# Tuning a minibinder against a Clostridium peptidase

The target is a peptidase from Clostridium, or possibly one domain of it.

Target sequence: MKLVCIGDSLTYGYGVSSTSSWVELLKAHFSINVINKGINGDTTSGILSRSYSDIVKEKPNYVIIMAGTNDMLMDYSTKLIKDNIELLLKEAKENNITPILALQPPVISPLAKTYWDSEIDYEKVAISLLDYIRWAKAYCINNNIAFVSFNIVFINKDNIEALYNDGIHPNSEGHKLMFNELSKILNKII

Starting binder: MRELTREERLRLNAEEDGAIEQEYRALAEEIEREAGGDPNSEEARELRRELRRAFRRLMREVRAGR

Computed backbone of the complex, before any changes:
């Protein structure tokens, strides 16, 4: 059983120890071959450009894809995000790899303005993320693609700010929350 | 030469975007080193903001030409 996790800093595990990321927690919990292909700062374009090498040539049974936050932070259109995610999902299926789409946690505007970048329009980021998540859920349902929403479980927490280092990157408690939610899906599939 | 399909165009655009983005990230790392090694100094923060603004302008121009 081989699993690739591809994405950005939220997959790479920026800001937490190498044993605390949700990817490493999966690897330890399921005792399976999990490969982390997260790259800090990466966009859906960057991920699509390396997908053959990092996903198809690895020949995993499953690929977990989470991307788009950096696209939104850089003010790229949600159409670009959606088009690139569609191609990633199509490529996996065409190569007999089962895709799982992970829907990212939100960006926390008060923290991100203070601890990340004060010049980013976080209201526009939030609108773009909502539009993307609504589209992504519908797309996955209509195409029989499994998805996991880290977004909704973060939003439902009473103290969401306590899950973040800087309003963009989850801390170790946030990574544990992502791991717990993803484990529910994987227990049914693996 | 035939017209590219939608998928072929999107993949070529992604390859170009990815290459430019990789160069941007490499420049950002270099600027941090040249700003005296304190990533939270006002000098480092100002350089990152300037680079980010320039990069956003470049990407808008690149995409407008598609």
């Amino acid at each position: 059983m081989k699993l690739v996790c591809i994405g950005d800093s939220l997959t790479y595990g920026y800001g937490v120890s190498s044993t605390s990321s949700w990817v490493e927690l999966l690897k330890a919990h399921f005792s399976i071959n999990v490969i982390n292909k997260g790259i800090n700062g990466d966009t859906t374009s960057g991920i699509l450009s390396r997908s053959y090498s990092d996903i198809v040539k690895e020949k995993p049974n499953y690929v977990i894809i989470m991307a788009g936050t950096n696209d939104m932070l850089m003010d790229y259109s949600t159409k670009l995000i959606k088009d690139n995610i569609e191609l990633l999902l199509k490529e996996a299926k065409e190569n007999n790899i089962t895709p799982i789409l992970a829907l990212q946690p939100p960006v926390i505007s008060p923290l991100a303005k203070t601890y990340w970048d004060s010049e980013i329009d976080y209201e526009k980021v939030a609108i773009s993320l909502l539009d993307y998540i609504r589209w992504a859920k519908a797309y996955c349902i209509n195409n029989n693609i499994a998805f996991v929403s880290f977004n909704i479980v973060f939003i439902n927490k009473d103290n969401i700010e306590a899950l973040y280092n800087d309003g963009i990157h989850p801390n170790s408690e946030g990574h544990k929350l992502m791991f717990n939610e993803l484990s529910k899906i994987l227990n049914k599939i693996i | 030469m035939r017209e590219l399909t939608r998928e072929e165009r999107l993949r070529l655009n992604a390859e170009e975007d990815g290459a430019i983005e990789q160069e941007y990230r490499a420049l950002a790392e270099e600027i941090e080193r040249e700003a005296g090694g304190d990533p939270n100094s006002e000098e480092a923060r100002e350089l990152r903001r300037e680079l980010r603004r320039a990069f956003r302008r470049l990407m808008r121009e690149v995409r407008a030409g598609r």

Every structure and binding effect described here is computed rather than measured.

## Candidate 1

The binder receives E to N at position 15 in helix 1 and R to Q at position 63 in helix 2. E15 grazes target S49, and R63 rests against target Y76.

This variant is predicted to bind far more weakly than the starting design, which remains the current lead. No reliable pose emerges, so the cause is unclear.

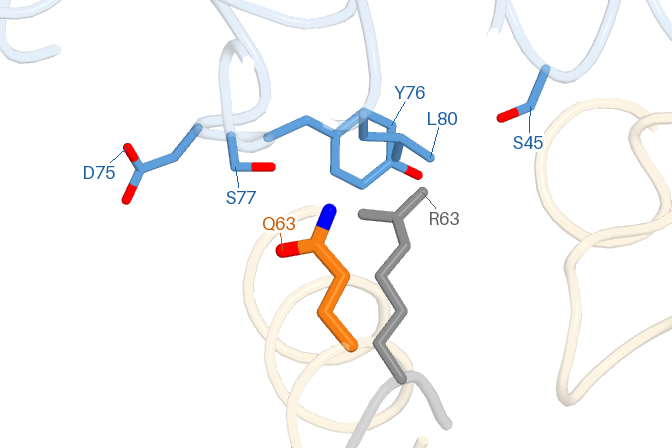
R to Q at position 63 near target Y76 and L80, with the old side chain gray, the new one orange and target residues blue. Each close-up shows one of several predicted models, with close polar atoms joined by dashes; a bond that most other predictions lack is treated as absent in the text.

## Candidate 2

The replacements are E to D at position 7 in helix 1 and R to K at position 52 in helix 2. E7 touches target L87 and forms a salt bridge with target K90; R52 touches target M74 and pairs with target D117.

With both, the complex is predicted to be more stable, and this becomes the current lead. The shorter side chains keep their charges and partners. Binder R11 gains hydrogen bonds to target S51 and the L48 backbone, while binder R56 gains a salt bridge with target D75 and releases the L73 backbone. The benefit may come from these neighbors.

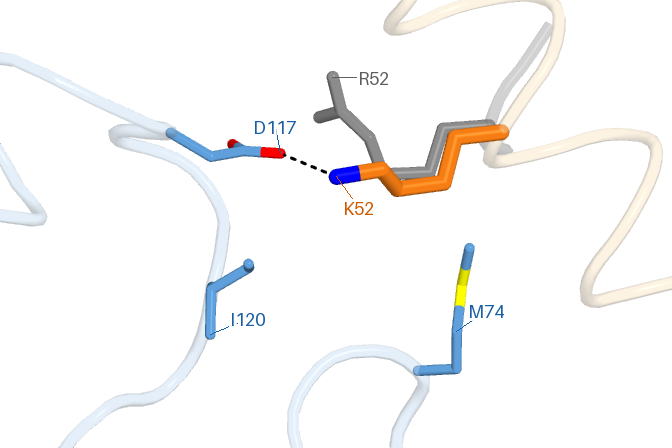
R to K at position 52, with target M74, D117 and I120.

## Candidate 3

Helix 1 takes D to Y at position 17 and R to H at position 25; helix 2 takes R to K at position 49. D17 hydrogen-bonds to target S45, while R25 and R49 form salt bridges with target D42 and E119, respectively.

In the predictions, this combination compromises binding. Y17 lies against target S45, Y76 and L80, H25 keeps only target G41, and K49 turns to target W116. The added packing apparently fails to repay the lost hydrogen bond and charge pairs.

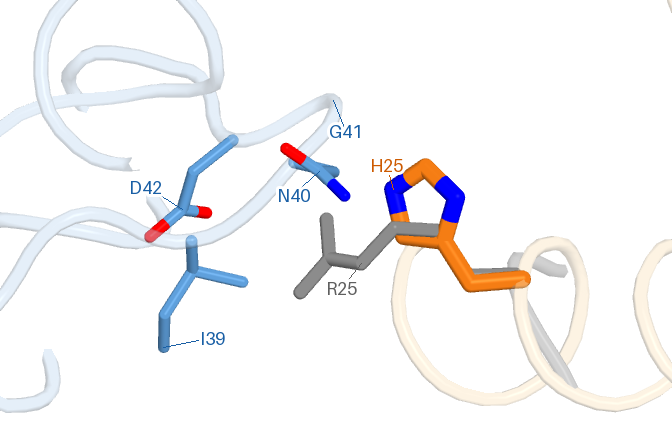
R to H at position 25, with target G41 and D42.

## Candidate 4

The binder takes R to I at position 11, D to V at position 17 and R to Q at position 56. On the target, R11 bonds to L48, S51 and E91, and D17 to S45. Binder R56, in helix 2, lies against target M74, bonds to its backbone and pairs with D75.

The predicted affinity trails the current lead's by a wide margin. I11 touches target L87 and V17 touches target S45, but Q56 hardly reaches target M74. Removing the charged groups probably strips away polar anchors on both helices.

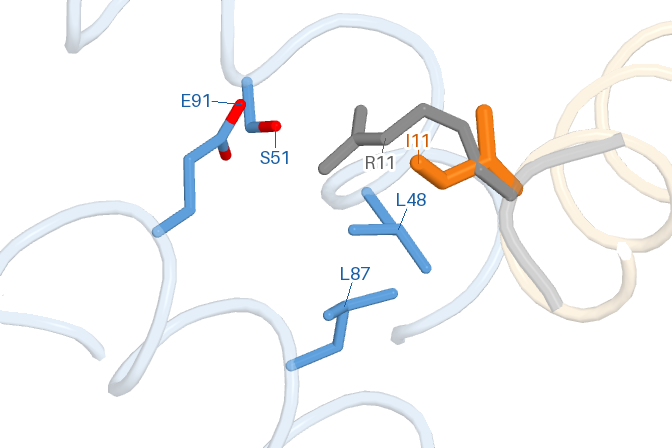
R to I at position 11, with target L48, S51, L87 and E91.

## Candidate 5

Next come R to N at position 6, F to T at position 55 and R to E at position 56. R6, early in helix 1, pairs with target D83 and E86; F55 and R56 both cover target M74.

This variant is expected to bind far less avidly than the current lead. It has no dependable pose, but N6 cannot form salt bridges, T55 offers less nonpolar surface, and E56 could repel target D75.

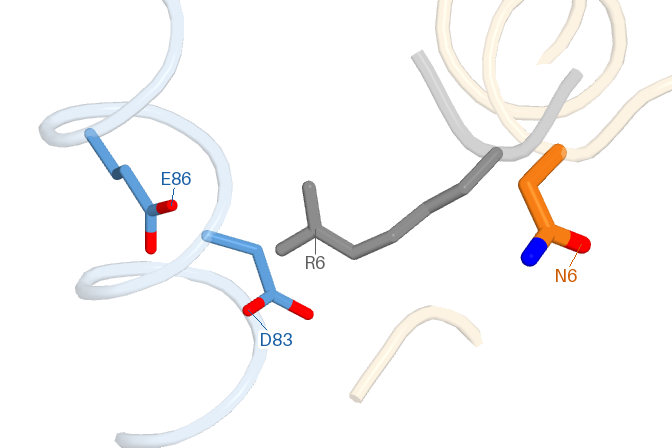
R to N at position 6, overlaid on the earlier pose near target D83 and E86.

## Candidate 6

Helix 1 receives R to H at position 11 and E to K at position 21. R11 holds target L48, S51 and E91. E21 hydrogen-bonds to target T43, despite sitting near the like-charged target D42.

Binding is predicted to be much weaker, and the binder cannot be placed with confidence. Histidine may lack the reach and steady charge of arginine, while lysine cannot accept a hydrogen bond as glutamate can.

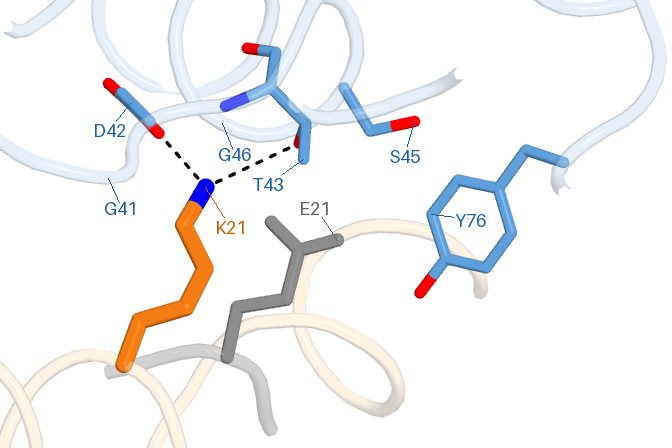
E to K at position 21, with target D42, T43 and Y76.

## Candidate 7

Helix 2 receives R to W at position 45, R to K at position 49 and R to F at position 56. R45 has no lasting partner, R49 pairs with target E119, and R56 engages target M74 and D75.

With these replacements, the modelled complex is far less stable. W45 meets target Y14 and W116, K49 only brushes target W116, and F56 stays on target M74. The pose shifts, and distant binder R6 loses target E86. The aromatic contacts seem a poor exchange for the salt bridges.

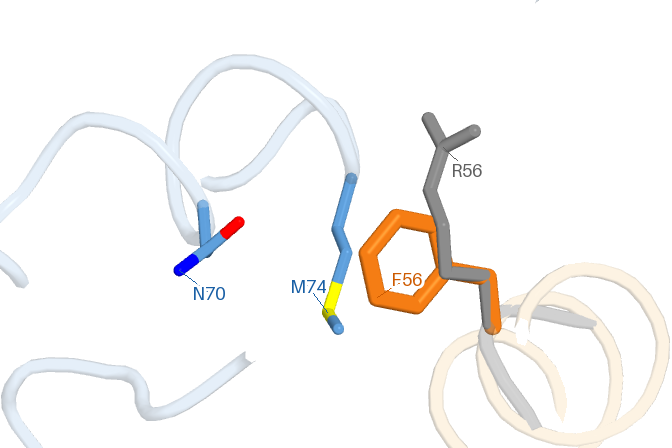
R to F at position 56 near target N70 and M74, with the old binder overlaid on the new pose.

## Candidate 8

Helix 1 takes D to E at position 7, L to I at position 10 and D to E at position 17. On the target, D7 contacts L87 and K90, L10 sits on D83 and L87, and D17 bonds to S45.

The computed effect is about neutral, so the current lead stays. All these contacts survive, although E7 also approaches the like-charged target E94. These sites appear to tolerate small changes of shape that preserve their chemistry.

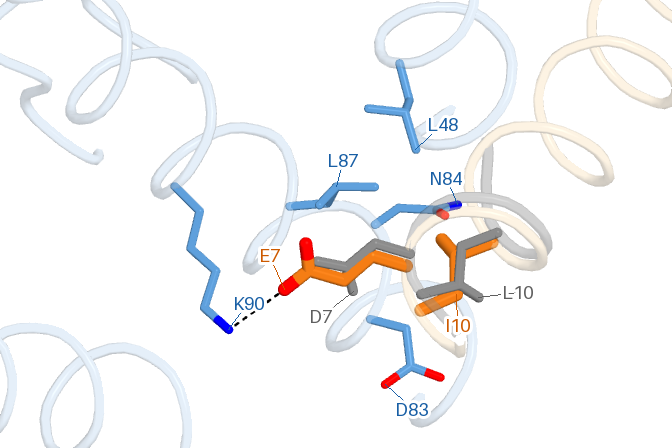
L to I at position 10 and D to E at position 7, with target D83, L87 and K90.

## Candidate 9

The replacements are E to K at position 3 and R to F at position 63. E3, in the opening loop, has no regular target contact; R63 leans on target Y76.

The expected affinity falls far below the current lead's. With no trustworthy pose, the contacts cannot explain the drop or assign it to either replacement.

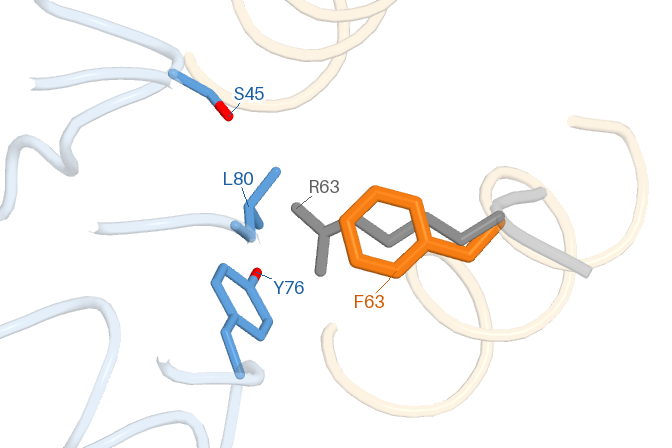
R to F at position 63, overlaid on the earlier pose near target Y76 and L80.

## Candidate 10

The binder takes R to Y at position 11 and R to K at position 56. Their salt-bridge partners on the target are E91 and D75, respectively, and both arginines also bond to its backbone.

This variant is predicted to bind much less avidly, and its placement is uncertain. Tyrosine gives up the charge; lysine keeps it but lacks arginine's broad hydrogen-bonding group. Either could matter.

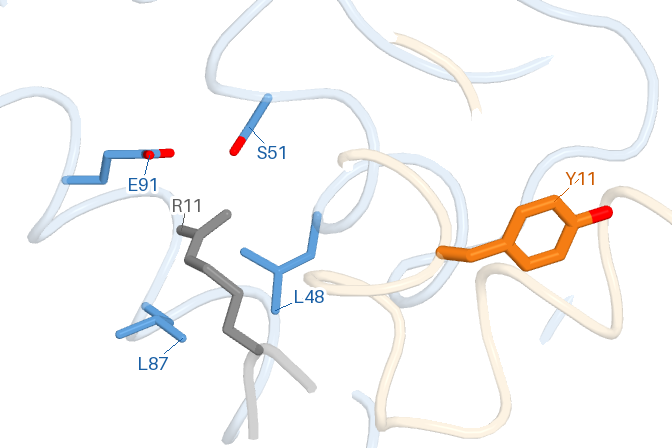
R to Y at position 11, overlaid on the earlier pose near target L48, S51 and E91.

## Candidate 11

Here the binder receives E to A at position 15, E to R at position 21 and R to K at position 49. These residues contact target S49, T43 and E119, respectively.

The variant is expected to bind far more weakly. R21 pairs with target D42 and bonds to the G41 backbone but abandons T43. A15 scarcely meets target S49, K49 has no steady partner, and binder R11 loses its hydrogen bonds. Relieving a local repulsion seems insufficient against these losses.

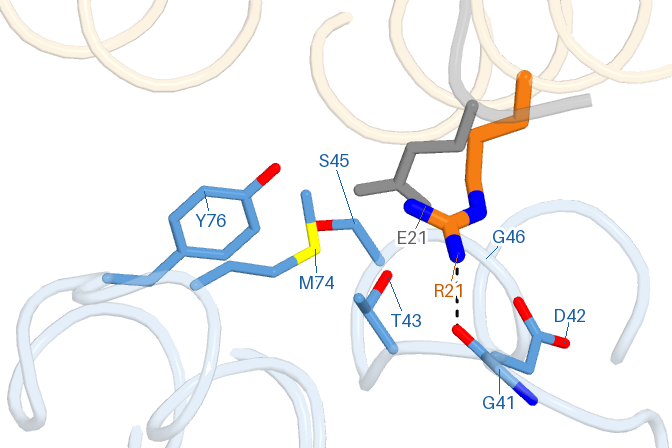
E to R at position 21, with target G41, D42 and T43.

## Candidate 12

The replacements are E to R at position 15, N to Y at position 40 and R to F at position 63. E15 touches target S49 and R63 touches target Y76. N40, in the binder's loop between the helices, has no stable target contact.

The complex is predicted to be more stable, making this the current lead. Y40 settles against target Y115, W116 and D166, hydrogen-bonding to D166. F63 spans target Y76 and L80, while R15 only skims target S49. The new loop contact is a plausible source of the gain, especially as F63 also appeared in candidate 9, but no replacement is tested alone.

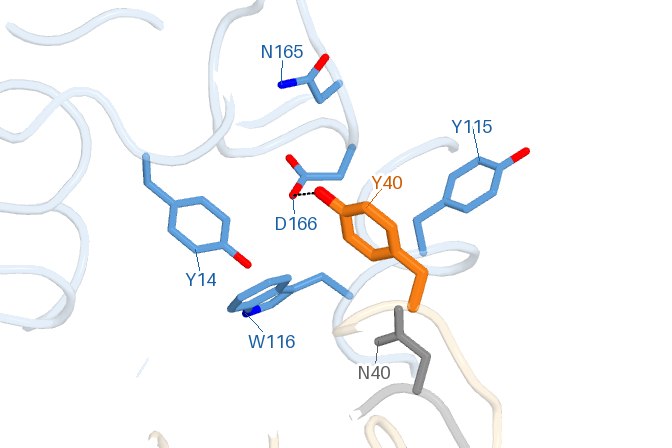
N to Y at position 40, with target Y115, W116 and D166.

## Candidate 13

The binder takes D to E at position 17, R to V at position 25 and Y to H at position 40. On the target, D17 bonds to S45, R25 covers I39 and G41 and pairs with D42, and Y40 engages Y115, W116 and D166.

The calculations point to severely compromised binding. E17 keeps its bond, but V25 retains only target G41, and H40 loses target W116. Binder M59 and F63 also leave target Y76. Since candidate 8 tolerated E17, the other two replacements are likelier causes.

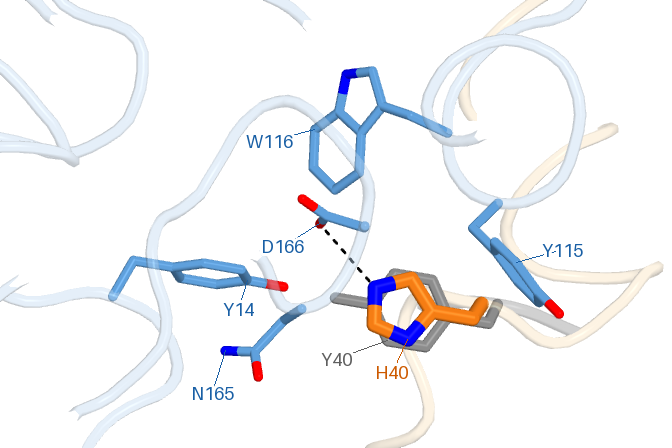
Y to H at position 40, with target Y115, W116 and D166.

## Candidate 14

Next are A to E at position 14, E to T at position 21 and Y to F at position 40. A14, in helix 1, nestles against target S45 and L48. E21 bonds to target T43 and Y76, and Y40 to target D166.

The predicted affinity lies far below the current lead's, with no credible pose. Glutamate may crowd alanine's site, threonine may be too short, and phenylalanine lacks tyrosine's hydrogen-bonding hydroxyl.

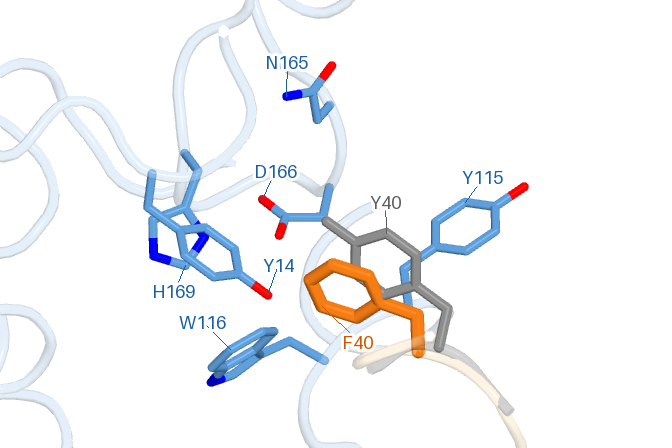
Y to F at position 40, overlaid on the earlier pose near target Y115, W116 and D166.

## Candidate 15

The binder receives L to I at position 10, E to K at position 46 and K to R at position 52. L10 sits on target D83 and L87, and E46, in helix 2, has no steady partner. K52 touches target M74 and I120 and pairs with target D117.

This variant is predicted to bind more avidly and becomes the current lead. I10 keeps the same partners, and K46 remains free. R52 keeps the packing but trades the salt bridge for a hydrogen bond to the target's L73 backbone. The contacts do not clearly explain the gain; candidate 2 improved with the opposite exchange at 52, so context probably matters.

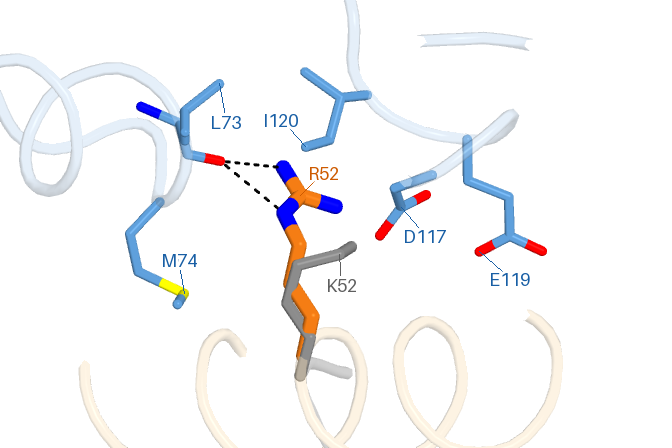
K to R at position 52, with target L73, M74, D117 and I120.

## Candidate 16

The replacements are D to I at position 7 and R to Y at position 52. D7 contacts target L87 and K90; R52 contacts target L73, M74 and I120.

The computed binding is far weaker, and no convincing pose forms. Both sites lose their charge, which may matter more than the choice between D and E or between K and R.

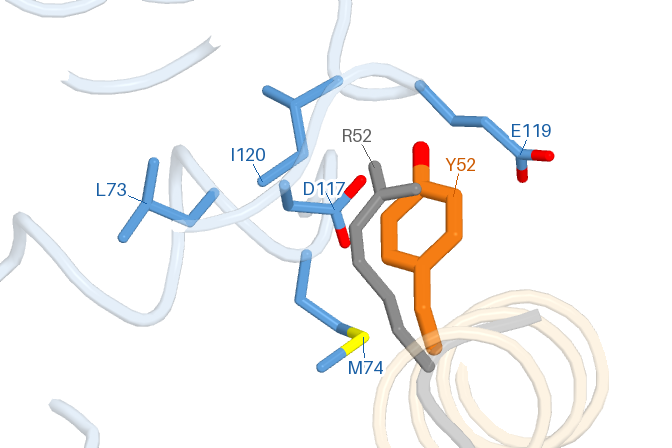
R to Y at position 52, overlaid on the earlier pose near target L73, M74 and I120.

## Candidate 17

The binder takes R to N at position 25, R to E at position 48 and R to Y at position 56. R25 and R56 pair with target D42 and D75, respectively. R48, in helix 2, lies on target W116 and bonds to its backbone.

The complex is expected to be far less stable, and its geometry is unresolved. Losing these positive charges while adding a negative one probably suits this acidic part of the target poorly.

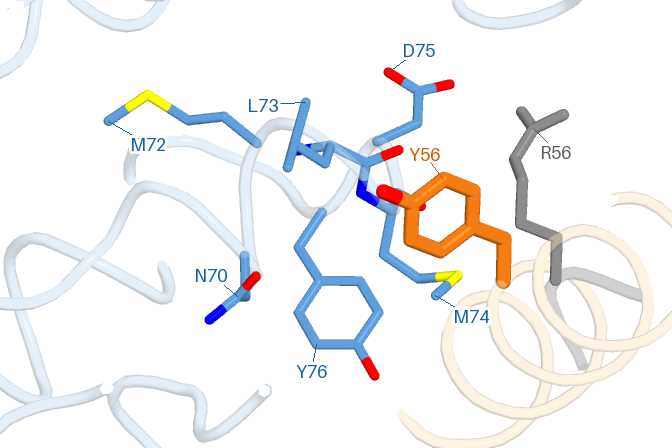
R to Y at position 56, overlaid on the earlier pose near target M74 and D75.

## What the predictions favor

The best design overall is candidate 15, which carries forward replacements from candidates 2 and 12. It differs from the start at D7, I10, R15, Y40, K46 and F63, and is predicted to bind far better, with a confidently modelled interface.

Final binder: MRELTRDERIRLNAREDGAIEQEYRALAEEIEREAGGDPYSEEARKLRRELRRAFRRLMREVFAGR

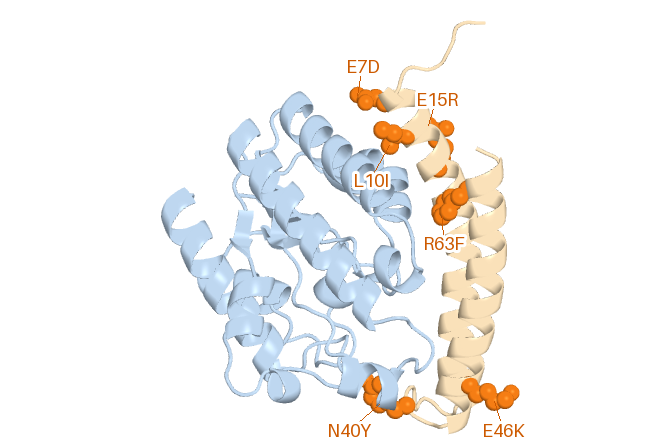
The final complex, with the target pale blue, the binder pale orange and side chains that differ from the start as orange spheres.

Because replacements always come in groups, each preference is an inference. On binder helix 1, the predictions favor arginines at 6, 11 and 25, facing target D83 and E86, E91, and D42, respectively. They favor acidic residues at 7, 17 and 21 for target K90, S45 and T43. Leucine or isoleucine suits binder position 10, against target L87, and a small alanine suits position 14.

In the binder's loop, tyrosine at 40 offers both a ring for target Y115 and W116 and a hydroxyl for D166. On helix 2, the predictions favor arginine or lysine at 52 and arginines at 48, 49 and 56, along the target's W116, E119 and D75. Binder Y24 and F55 cover target M74, while binder M59 and F63 cover target Y76.

The moves to avoid are trading charged anchors for nonpolar bulk, reversing the charge at binder position 21, and assuming lysine can stand in for arginine at 49 or 56.